Side-chain replacements in a nanobody against a bacterial reactive intermediate/imine deaminase

The chemical problem at this site on the bacterial reactive intermediate/imine deaminase was to cover a largely helical surface where nonpolar side chains lie close to charges of both signs. A binder had to bury the former without leaving the latter stranded from water or a partner.

The target sequence: MSKQVIFSDKVATPQVPLSRAVKVGNLIFVSGSTPYDVNHRVAKGDFRAQMVQSMESLKAILEVAGSSLDKVVKVNVILTDISNFQTMNEIYRTYFKEGNYPARTTIEAKLAGKDFLLEIECVAEA

The starting nanobody: QVQLQESGGGLVQAGGSLRLSCAAAGRTSSLQGMGWFRQAPGKEREFVGTMLLKINYAYYADSVKGRFIISRDNAKNTVYLQMNSLKPEDTAVYYCAAVERIGLLPKDYDYWGQGTQVTVSS

The predicted pose of the binder on its target:
């Protein structure tokens, strides 16, 4: 099976050497969705706005790849401050069907962008 | 099945205010978001803002942030759009929309109202 790189103008264009998503066989691997909008703007200091933007970017790239949030099987969430864990969960649950959540890991770590409060990546079925 | 009914549109001077209402009826317990879109003549329908109903949090498009406020009356299944500091470019048909899973694009929304005209004169 050959890999297919996924492009979309509906998410921020990568400014570093990565693909937003890669499809191999029946799986789609999505790079960490940062809180950038398509114009590379970030809602500085606003965790809720950044969370919504990151989830919308994740959804957009999955849809371009022929998939959807319903087909996500694994999620990794990276928070710069773990005190946002409950707020992250409150918004996160609104994007999925109750009783059908993907597997998930959440960690606290510093991120590559100074204004990023979170980053979220996933693996989905095609 | 959910039915949405907007009200409150009209003509207002630039710098003025207007409040829109959207009442939801039917099977509303499954809704996760209720919000507002708008469509100016010859343009595509665009996102204005949405209320994440389960957490009572409103998310706005950049063009209206700080000027528009979404609120809700949970007992009446109603959301409101308070539009302040209105500009001529806010002129559009405003649509209420509702969704069972949050989204910011028109295609994400399952239920739509009929729309109400807002005209901002300069």
């Amino acid at each position: 099976m050959s890999k297919q790189v996924i492009f979309s103008d509906k998410v921020a264009t990568p400014q570093v050497p990565l693909s937003r998503a890669v499809k191999v066989g029946n799986l789609i691997f999505v790079s960490g969705s940062t809180p950038y909008d398509v114009n590379h703007r970030v809602a500085k200091g606003d965790f809720r706005a950044q969370m919504v933007q990151s989830m919308e970017s994740l959804k957009a790239i999955l849809e371009v790849a022929g998939s959807s949030l319903d087909k996500v099987v694994k999620v990794n969430v990276i928070l710069t401050d773990i005190s946002n864990f409950q707020t992250m969960n409150e918004i996160y649950r609104t994007y999925f069907k109750e009783g059908n959540y993907p597997a998930r890991t959440t960690i606290e770590a510093k991120l590559a962008g100074k204004d990023f409060l979170l980053e979220i990546e996933c693996v989905a079925e095609a | 099945q959910v039915q949405l009914q907007e009200s409150g549109g009209g003509l207002v001077q630039a710098g003025g205010s207007l409040r829109l209402s959207c009442a939801a009826a039917g099977r509303t317990s499954s809704l996760q978001g209720m919000g507002w879109f708008r469509q100016a003549p010859g343009k595509e329908r665009e996102f204005v803002g949405t209320m994440l109903l389960k957490i009572n949090y409103a998310y706005y498009a950049d063009s209206v942030k700080g000027r528009f406020i979404i609120s809700r009356d949970n007992a009446k299944n109603t959301v409101y759009l308070q539009m302040n500091s209105l500009k001529p470019e806010d002129t559009a048909v405003y649509y209420c929309a509702a969704v069972e899973r949050i989204g910011l694009l028109p295609k994400d929304y399952d239920y739509w109202g009929q729309g109400t005209q807002v005209t901002v004169s300069s």

Residues are numbered sequentially along each chain, not by an antibody scheme. All structures and effects on binding described here were computed, and none was measured. Each mutant was made from the best design so far, called the baseline, and compared with it.

1. Y57Q made the nanobody a poorer predicted binder than the baseline. In CDR2, Y57 had packed against target R48 and hydrogen-bonded to the backbone of target A49. Glutamine can also donate a hydrogen bond, but probably lacked the reach and flat face of the ring. The mutant could not be placed reliably on the target.

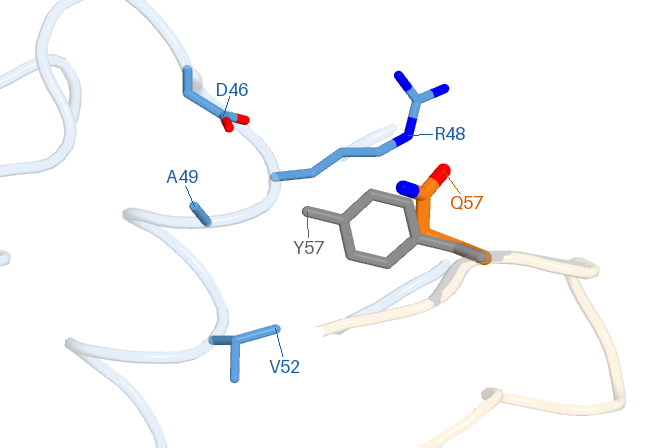
Y57Q overlaid on the baseline pose near target R48 and A49, with the old side chain gray, the new one orange and target residues blue. The close-ups each come from a single predicted structure, whose polar contacts are dashed; the description keeps to bonds found in a majority of the models.

2. Predicted binding for I55L/D108S was lower than for the baseline. I55 in CDR2 had rested on target E90 and I91, while D108 in CDR3 formed a salt bridge with target K59, close to the like charges of target E56 and E63. Serine would give up attraction and repulsion together, but with no dependable pose, neither replacement could be singled out.

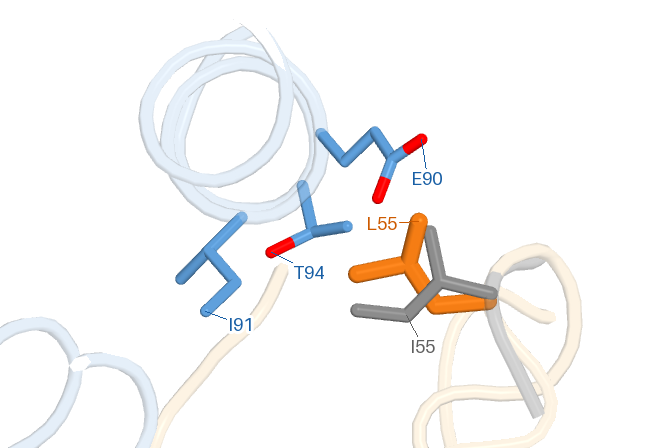
I55L overlaid on the baseline pose beside target E90, I91 and T94.

3. For Q32H/G103N, predicted affinity went down. Q32 in CDR1 had only grazed target T94, and G103 in CDR3 had only brushed target E56 and K59. Such light contacts did not explain the result, and the mutant's placement was uncertain.

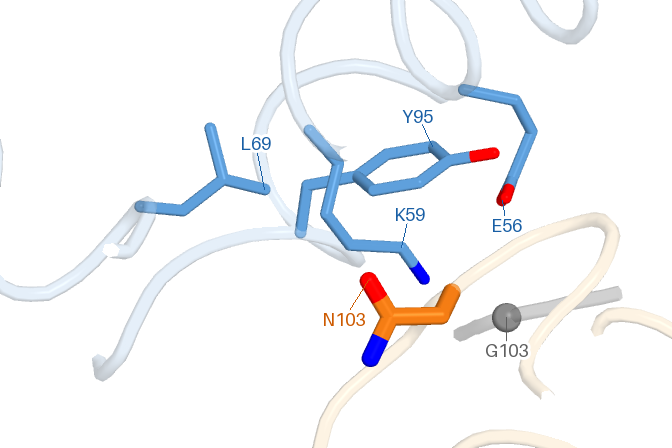
G103N overlaid on the baseline pose near target E56, K59 and Y95.

4. The I102E mutant, set against the baseline, was a weaker binder in the model. I102 in CDR3 had packed on target T94 and Y95, its backbone hydrogen-bonding to target K59 and to the backbone of T94. No convincing pose emerged, plausibly because a carboxylate is costly to bury on that patch.

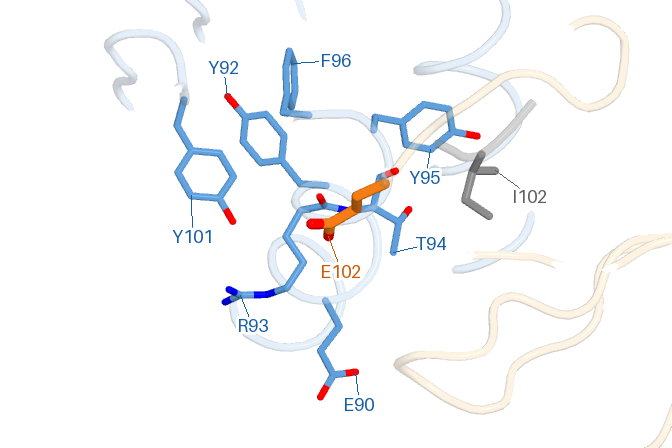
I102E overlaid on the baseline pose, with target T94, Y95 and their neighbours.

5. L104V made the nanobody a poorer predicted binder. L104 in CDR3 had lain against target V52 and E56. Valine kept the nonpolar character, but it is shorter and branches nearer the backbone, so it may have fallen short of the helix. Its position remained unresolved.

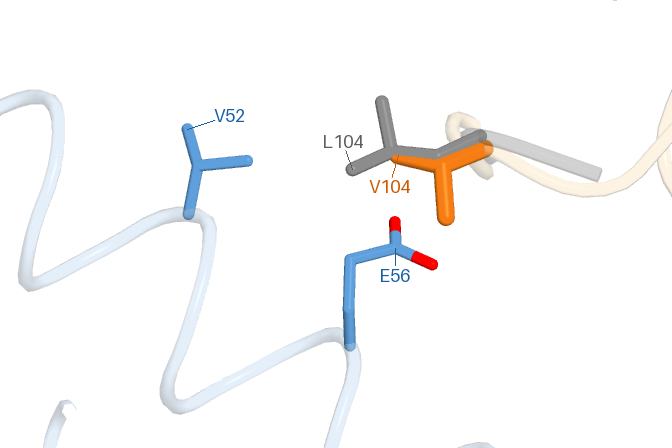
L104V overlaid on the baseline pose beside target V52 and E56.

6. Binding for I55L/Y57H was computed to be weaker than for the baseline, with no settled pose. Leucine changed the branching that had met target E90 and I91, and histidine shortened the ring system that had reached target R48 and A49. I55L had now appeared in two weaker mutants, though never alone.

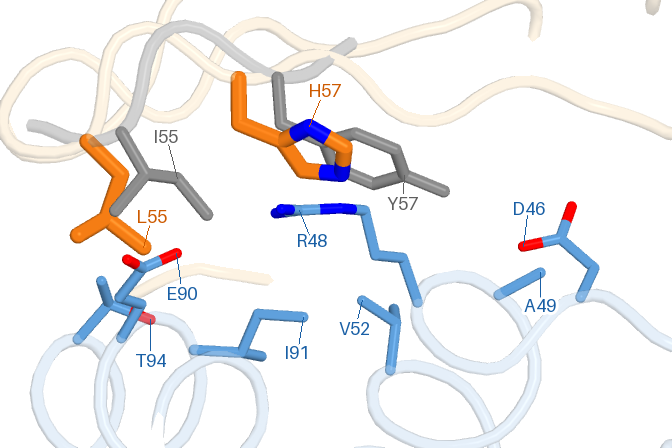
I55L/Y57H with target R48, A49, E90 and I91.

7. With L104K, expected affinity fell. Lysine might have paired with target E56, but no reliable pose supported that. Together with the valine result, this suggested that the contact with target V52 and E56 depended on both the length and the nonpolar tip of leucine.

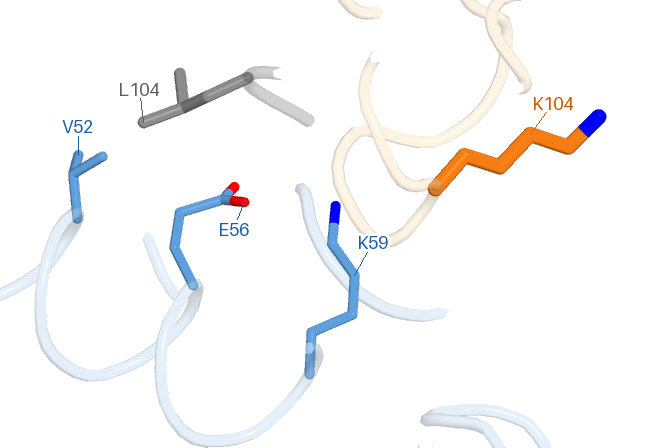
L104K overlaid on the baseline pose near target V52, E56 and K59.

8. The L105R mutant was a much stronger predicted binder than the baseline. L105 in CDR3 had made no consistent contact with the target. Arginine formed a salt bridge with target E63 and packed along target K59. It thereby approached a like charge, but the new pairing and packing apparently outweighed that cost. L105R was carried forward into the baseline.

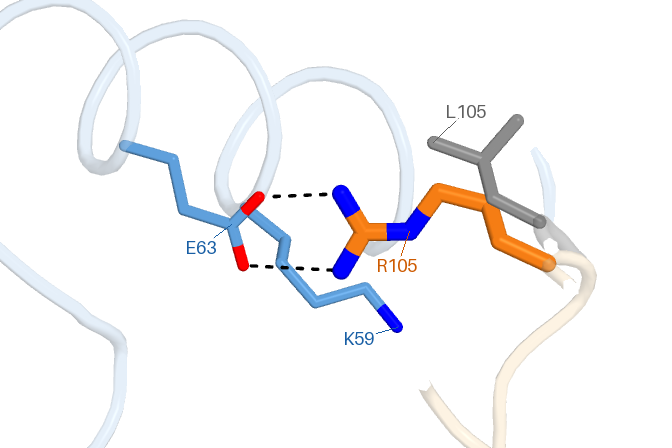
L105R with target K59 and E63.

9. Relative to this new baseline, R105T made the nanobody a far poorer binder in the calculation. Threonine is short and neutral, so it could offer no salt bridge to target E63 and presumably little packing on target K59. The complex was no longer modelled with confidence.

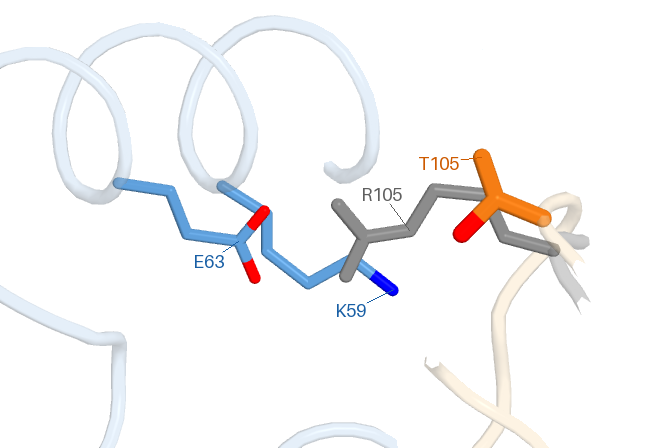
R105T with target K59 and E63.

10. Predicted binding for I55T/Y57G was far below the baseline, and the pose was unreliable. Threonine put a hydroxyl where isoleucine had met target E90 and I91, and glycine removed the entire side chain that had engaged target R48 and A49. Either change could have loosened the hold of CDR2.

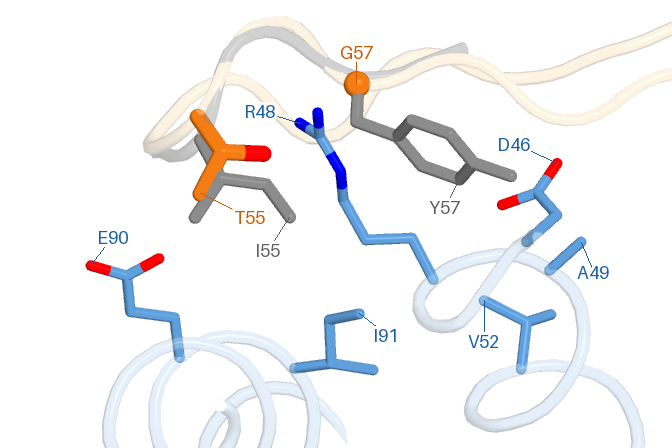
I55T/Y57G overlaid on the baseline pose near target R48, A49, E90 and I91.

11. For Y59N, computed affinity dropped sharply. The binder's Y59, in CDR2, had covered target A49 and V52. These small nonpolar residues suit a broad ring, and a short polar amide probably could not replace that cover. No trustworthy pose was obtained.

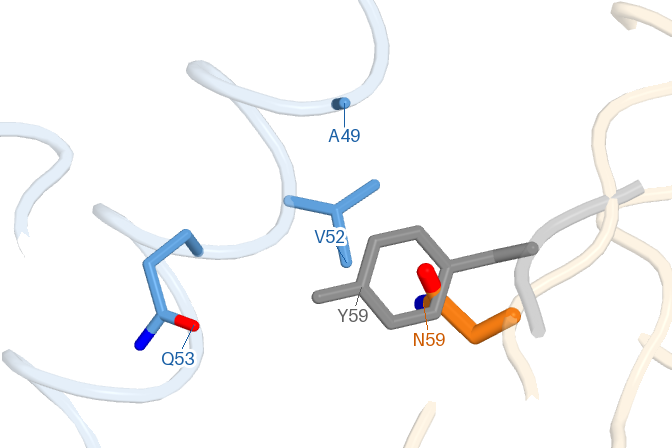
Y59N with target A49, V52 and Q53.

12. The R101K/K107R mutant was predicted to bind much more weakly than the baseline. In CDR3, R101 had formed a salt bridge with target D70 and packed on target F96 and K97, while K107 paired with target E63. Both charges were preserved, yet the pose became uncertain, suggesting that length or head-group shape mattered at one or both positions.

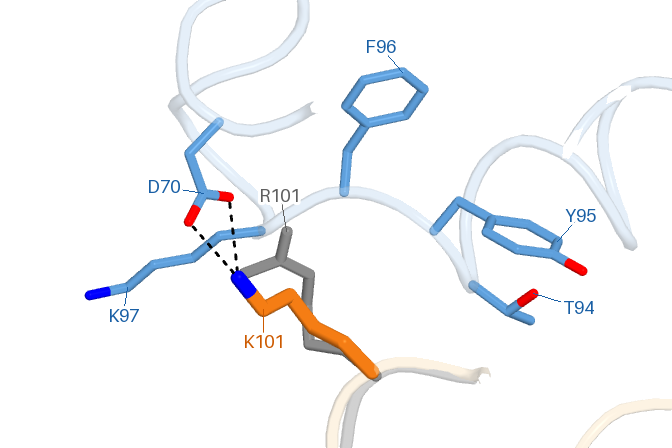
R101K with target D70, F96 and K97.

13. Y57K made the nanobody a far poorer predicted binder, without a well-defined pose. Lysine would put a positive charge beside target R48, where the tyrosine had packed. Since neutral glutamine had also fared worse, the simplest inference was loss of the ring and its hydrogen bond to target A49, with repulsion a possible added cost.

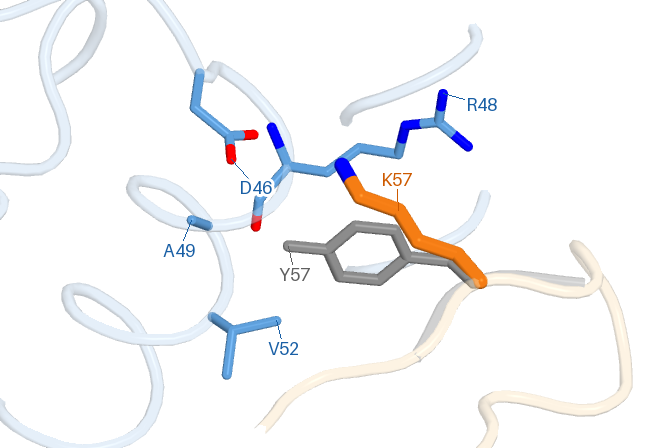
Y57K overlaid on the baseline pose near target D46, R48 and A49.

14. Modelled binding for G103D was much lower than for the baseline. The glycine had made only glancing contact with target E56 and K59, and the mutant could not be positioned with confidence. Aspartate may have crowded the interface, repelled E56 or strained a loop that needed glycine's flexibility. The first and last ideas would also fit the earlier mutant containing asparagine here.

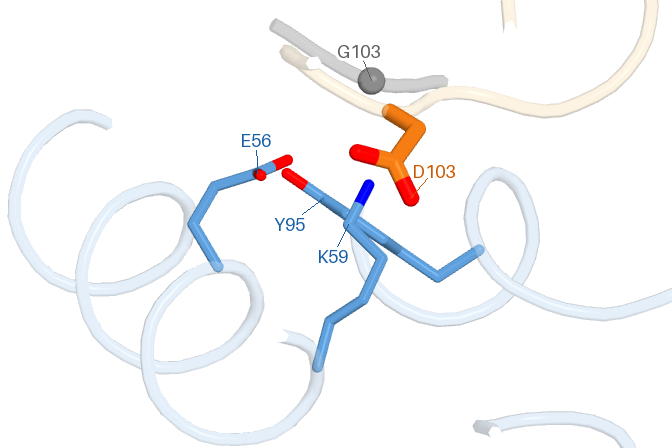
G103D overlaid on the baseline pose near target E56, K59 and Y95.

15. With G103D/K107E, predicted affinity went steeply down and the pose was again in doubt. Reversing the charge of K107 would turn its salt bridge with target E63 into a repulsion. However, G103D alone had already caused a large loss, so this mutant said little about position 107.

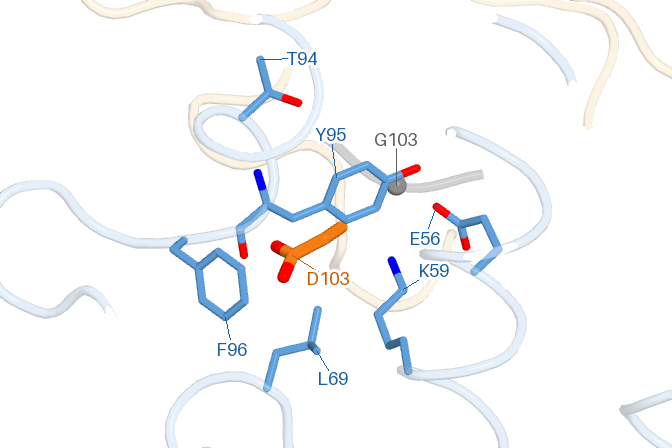
G103D overlaid on the baseline pose, with target E56, K59 and the stretch from T94 to F96.

16. The L52V/R105D mutant was a much weaker binder in the model, with no secure placement. Valine shortened the binder's L52, which had packed from CDR2 onto target I91. Aspartate put a negative charge where arginine had paired with target E63. The threonine result suggested that losing the arginine could suffice, leaving the effect of L52V unknown.

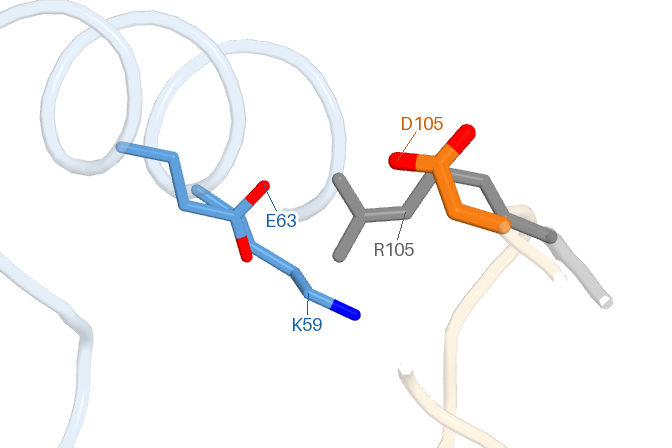
R105D with target K59 and E63.

17. Y57N/I102L made the nanobody a far poorer predicted binder. Asparagine removed the ring that had met target R48 and A49, and leucine reshaped the side chain lying on target T94 and Y95. There was no credible pose to inspect. Every earlier mutant lacking Y57 had also fared worse, so the loss could not be pinned on leucine.

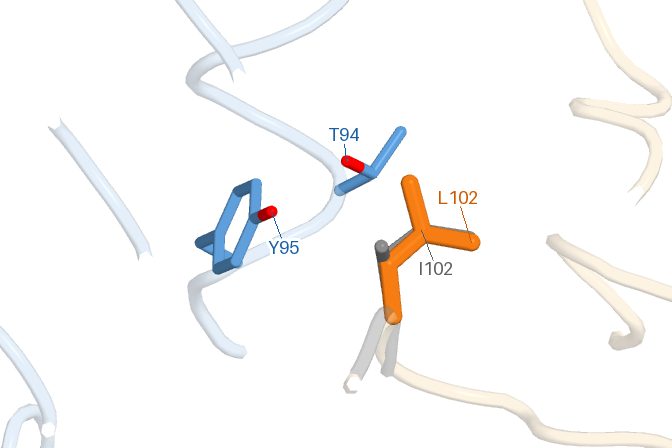
I102L overlaid on the baseline pose beside target T94 and Y95.

18. Predicted binding for N56D/I102F was far higher than for the baseline. Binder position 56, in CDR2, made no lasting target contact as either residue. F102 kept the packing on target T94 and Y95 and the backbone-to-backbone hydrogen bond with T94, while extending to target V52. Its backbone also regained the hydrogen bond to target K59, seen at the start but not in the L105R baseline, and binder L52 gained packing on target T94. The larger ring plausibly filled the site better, although neither replacement was tested alone. Both were carried forward.

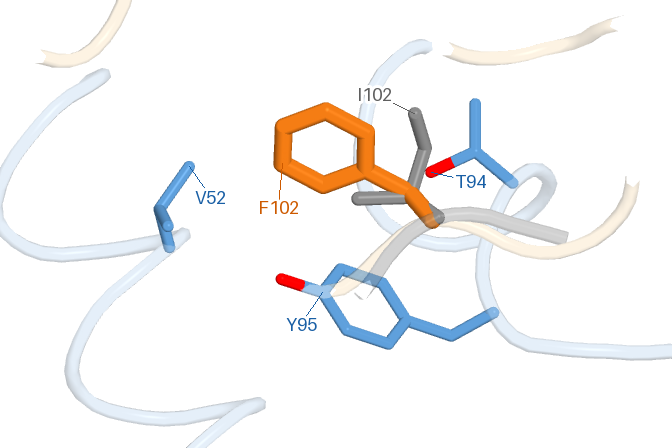
I102F with target V52, T94 and Y95.

The best design overall was N56D/I102F/L105R, which had a confidently modelled interface and was predicted to bind far better than the starting nanobody.

Its sequence: QVQLQESGGGLVQAGGSLRLSCAAAGRTSSLQGMGWFRQAPGKEREFVGTMLLKIDYAYYADSVKGRFIISRDNAKNTVYLQMNSLKPEDTAVYYCAAVERFGLRPKDYDYWGQGTQVTVSS

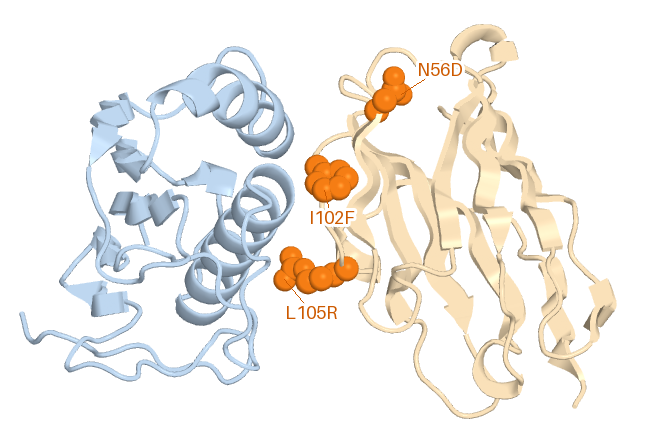
The final complex, with the target pale blue, the binder pale orange and the side chains that differ from the start shown as orange spheres.

For this target, the predictions favored well-fitted nonpolar and aromatic side chains on the helices, with charged partners around them. In the binder, that meant tyrosine at 57 for target R48 and the A49 backbone, tyrosine at 59 over target A49 and V52, and leucine at 104 against target V52 and E56. The best design also had phenylalanine at 102, spanning target V52, T94 and Y95, although it arrived together with D56. Binder L52 and I55 covered target I91, but neither was varied alone.

Among the charges, the clearest predicted preference was for a long cationic side chain, arginine, at binder position 105, reaching target E63. The final model also paired binder R101 with target D70, binder K107 with target E63, binder D108 with target K59 and framework D62 with target R41, though their individual contributions were not isolated. The predictions argued against giving up either tyrosine ring, shortening or charging L104, placing an acid at 102 or 103, putting a short side chain at 105, or assuming that a replacement of similar chemistry would fit equally well.